User: The target is bacterial 7,8-dihydroneopterin aldolase: MDRIELRGMSFQGRHGARPAEHEHAQEFKVDLDIEADLRPAGESDDLADTVDYTKARAAAREVIEGTSMNLLEGLAAAIAERVLSLPRVEAVSVRVAKRPASMQPIEAAAVRIRRTRA

The starting nanobody is: QVQLVESGGGLVQAGGSLRLSCAASGFNFRFFGMGWYRQAPGKQRELVAAISLNGSTKYADFVEGRFTISRGNAKNTVYLQMNSLSVEDTAVYYCATPILIWLANDAGYWGQGTQVTVSS

Folding the sequences together gives this model.
């Protein structure tokens, strides 16, 4: 399936299993793979025939900035559901990552999911 | 199956009030901003009010304090309280999930609409 890739989006949000994580904003990185049939746009060169990825970015931003969740899985699921509501989207893969607070021995904690239009 | 079902429309005298409701199903309501749009005959569909997933609201200029949007996440329902109605408010009112809550034609899911008619 053809896809549109959004890489390296960064938003500030208040998410995590610890109460302090809901009081202080931290950086979350989001990557999207949006599956759609891109042949119509390739033939027409018309923006109306493709998926508007700026709307997918806006959806990810609204979820990260406008919700408060305990789990990265919840953020990823919410973003996926929002992107699937956009016209022409057949499936989406969402990766949400955060850097662990300070002293963690890992570089990032991330969740990657794929959802399809049922 | 995604469904947005509007209710509460009807005929009302100028100066009167109506409360519209929109019942949502088939998606996780709390993850979406919700909006009310309207379309009068021969006119383009326009945003009336929007409410974000965290409760922030926006209103079109013509609303000027007369309408209030609210949401009940536990009931998967968005509401529009309309007061001080005038004949210019006559339109089909649609519930929708705005992609960008300030853009009139930009929604992912749409309801079928409910007619509001304001008589003088």
């Amino acid at each position: 399936m053809d896809r549109i890739e959004l890489r390296g989006m960064s938003f500030q949000g208040r998410h995590g299993a610890r109460p302090a994580e809901h009081e202080h904003a931290q950086e979350f990185k989001v990557d999207l793979d949006i599956e759609a049939d891109l042949r119509p746009a390739g033939e027409s060169d018309d923006l109306a025939d493709t998926v508007d990825y700026t709307k997918a970015r806006a959806a990810a931003r609204e979820v990260i900035e406008g919700t408060s969740m305990n789990l990265l899985e919840g953020l990823a699921a919410a973003i996926a559901e929002r992107v699937l509501s956009l016209p022409r989207v057949e499936a989406v893969s969402v990766r949400v990552a955060k850097r662990p607070a300070s002293m963690q021995p890992i570089e990032a904690a991330a969740v990657r999911i794929r959802r399809t239009r049922a | 199956q995604v469904q947005l079902v509007e209710s509460g429309g009807g005929l009302v005298q100028a100066g009167g009030s109506l409360r519209l409701s929109c019942a949502a199903s088939g998606f996780n309501f709390r993850f979406f901003g919700m909006g009310w749009y309207r379309q009068a005959p021969g006119k383009q569909r326009e945003l009336v009010a929007a409410i974000s997933l965290n409760g922030s609201t926006k209103y079109a200029d013509f609303v000027e304090g007369r309408f209030t949007i609210s949401r009940g996440n536990a009931k998967n329902t968005v509401y529009l309280q309309m007061n001080s109605l005038s004949v210019e408010d006559t339109a089909v009112y649609y519930c929708a999930t705005p992609i960008l809550i300030w853009l009139a034609n930009d929604a992912g899911y749409w309801g079928q609409g409910t007619q509001v008619t304001v008589s003088s």

Where do they meet?

Advisor: All structures and binding outcomes here are predictions from modeling, not measurements. Numbering is sequential along each chain, with no antibody scheme.

The site is largely helical. In the binder's CDR1 loop, Asn28, Phe31 and Phe32 gather around target Glu81 and Arg82. CDR2 lies against target Glu62, Gly66 and Thr67, while CDR3 reaches target Lys55, Ser85 and Leu86. Each candidate is compared with the template, the best design so far.

User: What happens with F31L, G33I and L53I together?

Advisor: Predicted binding is weaker. In the template, Phe31 rests against target Met69 and Ala78, Gly33 grazes target Arg82, and Leu53 meets target Glu62 and Thr67. The candidate cannot be placed reliably, so its contacts are unknown, and no single change takes the blame.

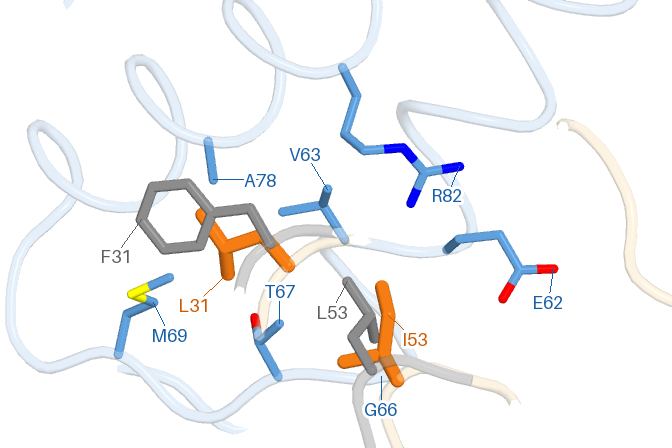
F31L and L53I near target Glu62, Thr67, Met69 and Ala78, with old side chains gray, new ones orange and target residues blue. Dashes in these pictures mark polar contacts in a single prediction; the text goes by what most predictions agree on, which may be fewer bonds.

User: And L53R, P98Q and I99Y?

Advisor: This candidate underperforms badly in silico. Besides replacing Leu53, it alters CDR3, where Pro98 skims target Arg82 and Ile99 nestles against target Lys55 and Leu86. Larger side chains may crowd these spots, but the new geometry is uncertain.

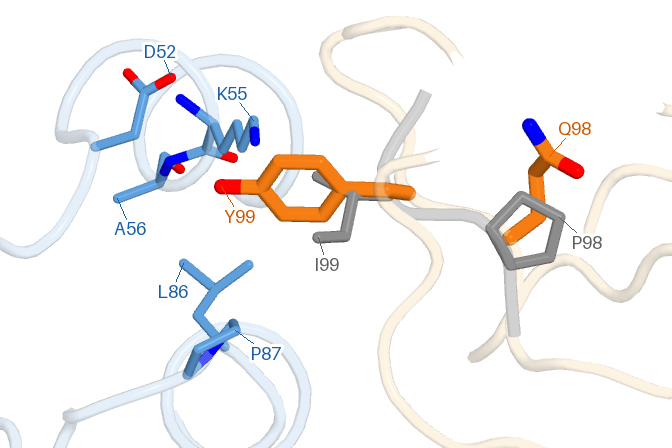
I99Y and P98Q overlaid on the template's pose, near target Lys55, Leu86 and Pro87.

User: What about G33Y alone?

Advisor: It is predicted to impair binding. Glycine has only a marginal contact with target Arg82, and an aromatic ring may need more room than is available. No dependable pose confirms that.

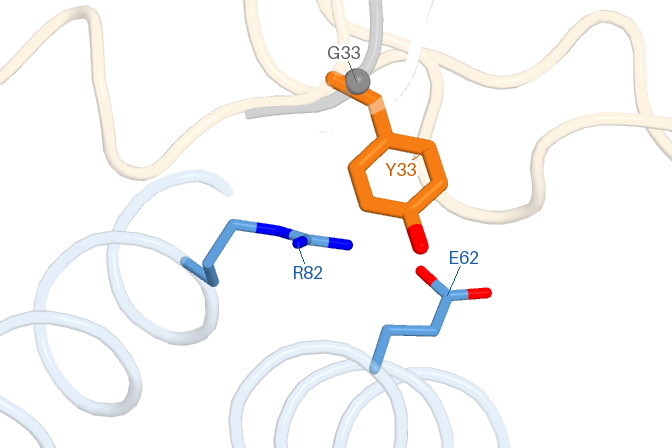
G33Y beside target Glu62 and Arg82.

User: How do F32H, L53H and D106E fare?

Advisor: The predicted effect is strongly negative. Template Phe32 lies against target Glu81, Arg82 and Ser85, and Asp106 in CDR3 forms a salt bridge with target Lys55. The histidines make hydrophobic positions more polar, while glutamate keeps the charge but extends it. With the complex unresolved, any of these could matter.

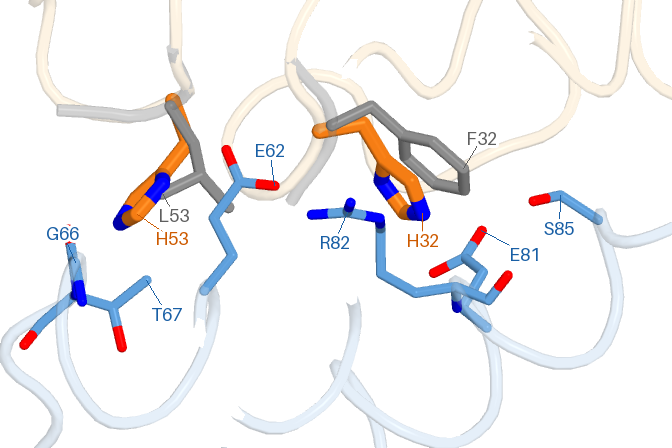
F32H and L53H overlaid on the template's pose, with target Glu62, Thr67, Glu81, Arg82 and Ser85.

User: What does F32Y do?

Advisor: It is predicted to weaken binding. Tyrosine adds just a hydroxyl to the ring lying against target Glu81, Arg82 and Ser85. Its placement is unclear, but the group may be buried without a good partner.

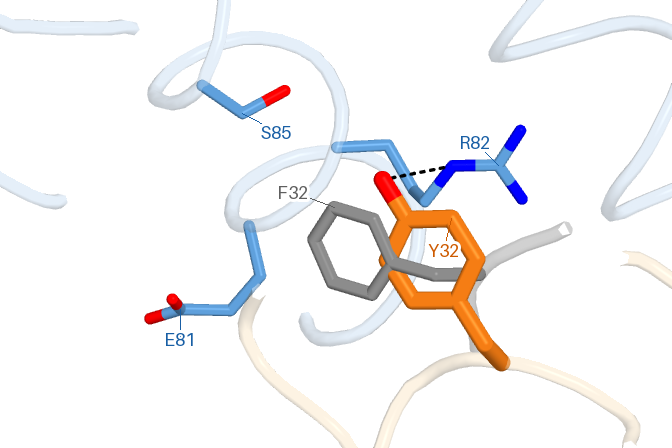
F32Y with target Glu81, Arg82 and Ser85.

User: And L53Y?

Advisor: Predicted binding is much weaker. Leucine fits against target Glu62 and Thr67, whereas tyrosine yields no trustworthy arrangement. A bulky, rigid ring plausibly exceeds the space.

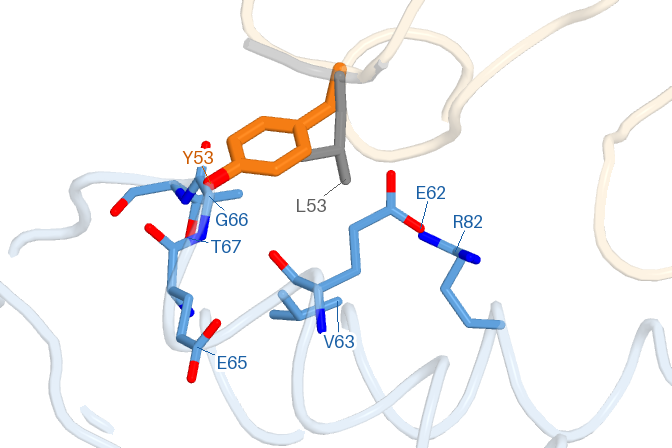
L53Y overlaid on the template's pose, near target Glu62, Gly66 and Thr67.

User: What about F27N?

Advisor: It underperforms in silico. Phe27 in CDR1 only brushes target Glu81, and the candidate's pose is uncertain, so contacts do not explain the loss. The ring might support the loop's shape.

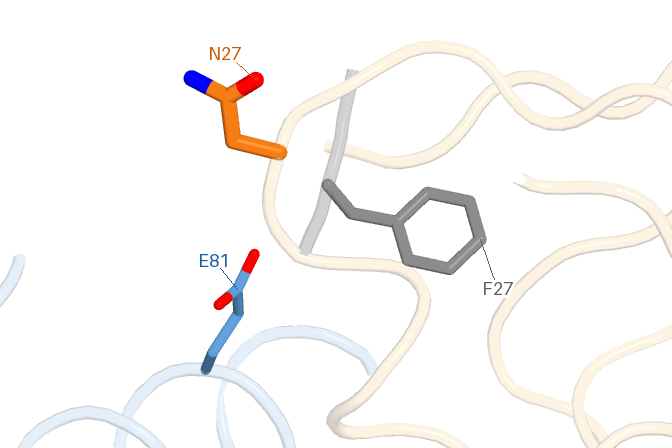
F27N overlaid on the template's pose, beside target Glu81.

User: What is the effect of G33K?

Advisor: The predicted effect is sharply negative. A long, charged side chain replaces the glycine at the edge of target Arg82. Its position is unresolved, but crowding or repulsion from that arginine could be responsible.

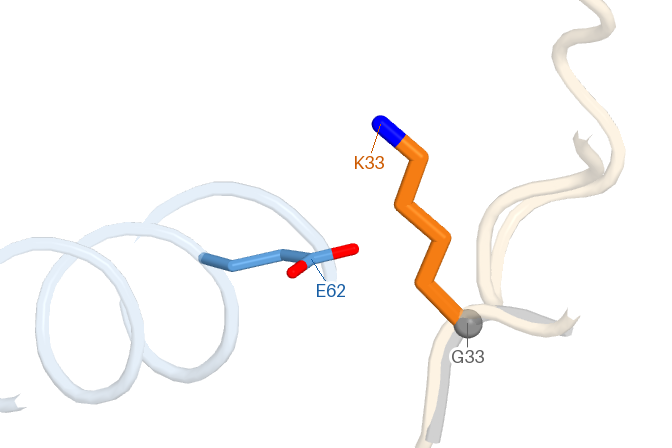
G33K overlaid on the template's pose, near target Glu62.

User: How about F27H, N28H and S52H?

Advisor: Together they are predicted to impair binding severely. Template Asn28 has a backbone hydrogen bond with target Glu81, Phe27 is peripheral, and Ser52 in CDR2 has no lasting target contact. The histidines could distort the loops, though no reliable structure shows how.

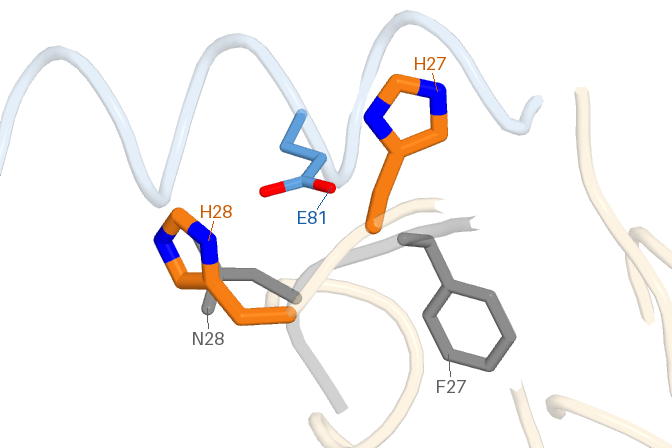
N28H and F27H overlaid on the template's pose, beside target Glu81.

User: And S52R, L53K and Y109H?

Advisor: Predicted binding is far weaker. Two positive charges enter CDR2, one replacing the leucine against target Glu62 and Thr67, and CDR3 loses the tyrosine resting on target Ser85. A nearby glutamate apparently does not guarantee that positive charge helps. Without a credible pose or separate changes, the cause stays open.

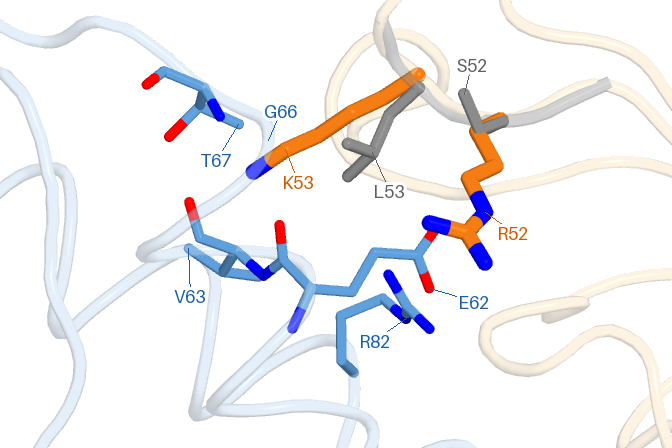
L53K and S52R overlaid on the template's pose, near target Glu62, Thr67 and Arg82.

User: What does F31R do on its own?

Advisor: It underperforms by a wide margin in silico. Template Phe31 covers target Met69 and Ala78 and makes a backbone hydrogen bond with target Arg82. The new contacts cannot be assigned, but a charged group probably suits that nonpolar patch poorly.

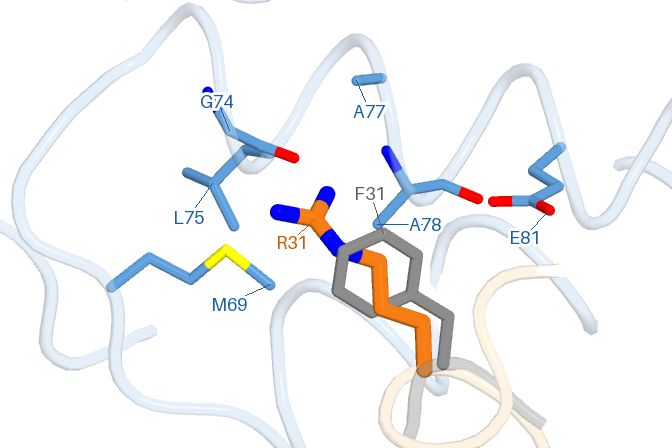
F31R overlaid on the template's pose, near target Met69, Ala78 and Glu81.

User: What about G33N?

Advisor: Predicted binding is much stronger, and this candidate replaces the starting design as the template. Where glycine merely grazes target Arg82, Asn33 forms a hydrogen bond with target Glu62. Its short, neutral amide can donate to the carboxylate, plausibly without the crowding of tyrosine or lysine. Isoleucine offers no such side-chain donor.

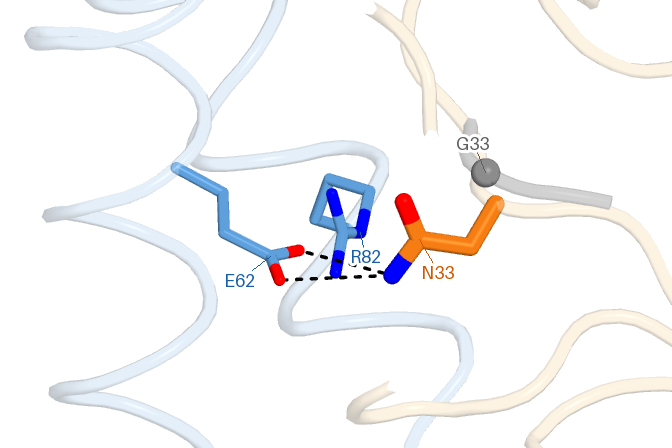
G33N with target Glu62 and Arg82.

User: And N28T on that template?

Advisor: It is predicted to improve binding and is carried forward. Thr28 retains the backbone hydrogen bond with target Glu81 and adds a bond to the same residue, presumably through its hydroxyl. Binder Phe31 also gains contact with target Glu81, and binder Asn54 with target Gly66, suggesting that the loops settle more closely.

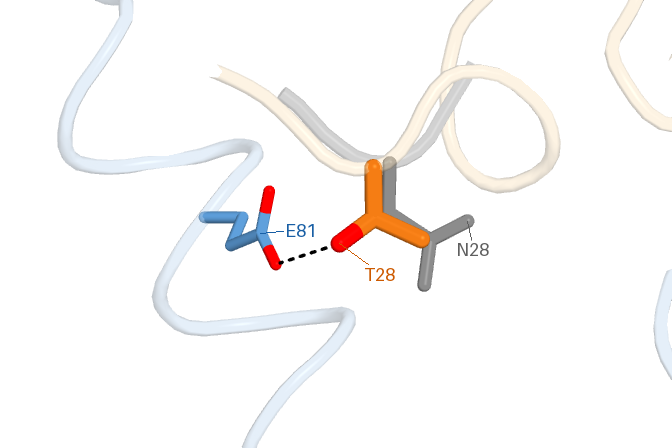
N28T beside target Glu81.

User: How do F31S, L100Q and W102M fare?

Advisor: They are predicted to weaken binding, so the template stands. Ser31 keeps the backbone bond with target Arg82 but gives up the ring's contacts with target Met69, Ala78 and Glu81. In CDR3, Gln100 touches target Ala58 as leucine does, while Met102 loses tryptophan's faint contact with target Glu62. Binder Asn54 also parts from target Gly66. Lost packing at position 31 is a plausible cause, but is not isolated.

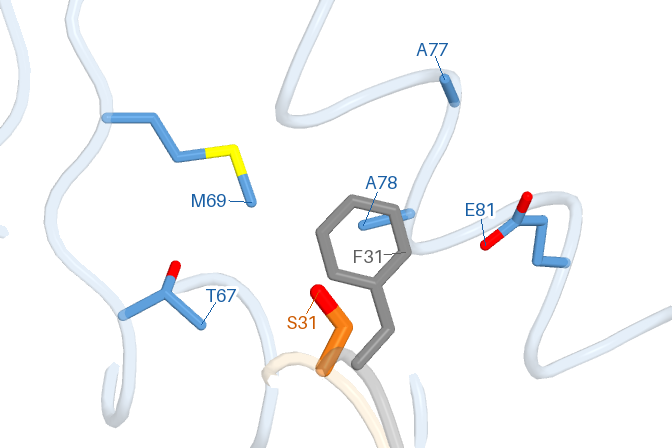
F31S near target Met69, Ala78 and Glu81.

User: What about L103D?

Advisor: Predicted binding is essentially unchanged, and the template keeps leucine. Neither side chain at this CDR3 position makes a persistent target contact, which may explain why the charge matters so little.

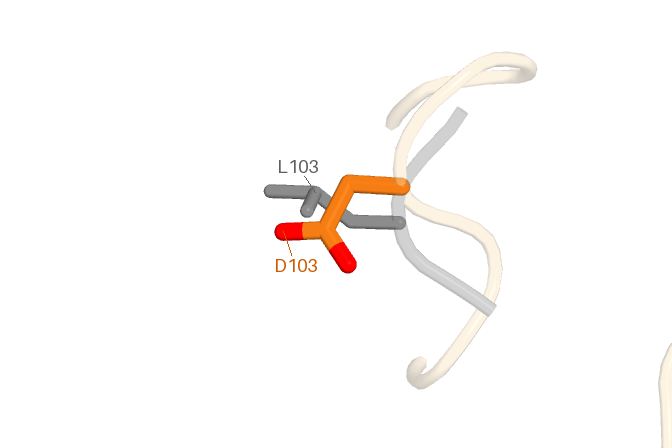
L103D, with no target residue close enough to be drawn.

User: And F31I, L100D and I101F?

Advisor: This candidate outperforms the template in silico, and all three changes are kept. Ile31 loses target Met69 but still lies against target Ala78 and Glu81 and retains the backbone bond with target Arg82. In CDR3, Phe101 makes a backbone hydrogen bond with target Glu62, where isoleucine has no consistent contact. This may reflect a shift in the loop.

There are possible costs. Asp100 maintains contact with target Ala58 but brings a negative charge close to target Glu62, and binder Leu53 loses touch with target Thr67. The gain belongs to the combination, and each change need not be helpful.

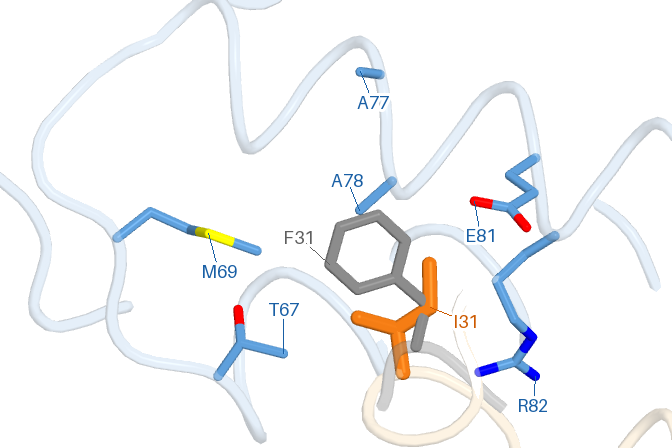
F31I near target Met69, Ala78, Glu81 and Arg82.

User: Which design ranks highest overall?

Advisor: The one carrying N28T, F31I, G33N, L100D and I101F: QVQLVESGGGLVQAGGSLRLSCAASGFTFRIFNMGWYRQAPGKQRELVAAISLNGSTKYADFVEGRFTISRGNAKNTVYLQMNSLSVEDTAVYYCATPIDFWLANDAGYWGQGTQVTVSS

Its predicted binding is far stronger than the starting design's, and its interface is modeled with confidence.

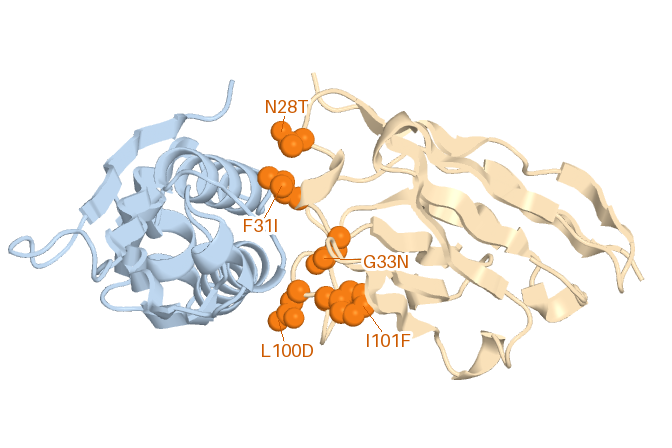
The whole final complex, with the target pale blue, the binder pale orange and side chains that differ from the start as orange spheres.

User: What does this target want from a binder?

Advisor: The predictions favor compact, neutral hydrogen-bond donors facing its glutamates: Asn33 for target Glu62 and Thr28 for target Glu81. Around them, they favor nonpolar packing, with isoleucine or phenylalanine at binder position 31 over target Ala78, Phe32 against target Glu81, Arg82 and Ser85, and Leu53 beside target Glu62.

In the modeled CDR3, Ile99 rests on target Lys55 and Leu86 and Tyr109 on target Ser85, while Asn105 hydrogen-bonds to target Lys55. Backbone bonds link binder Ile99 to target Arg82 and binder Phe101 to target Glu62. No single change tests these CDR3 contacts individually.

The predictions disfavor tyrosine or lysine at binder position 33, arginine at 31, tyrosine at 32 or 53, and asparagine at 27. Positive charge at 53 and serine at 31 also look unpromising, though that evidence comes only from combined changes.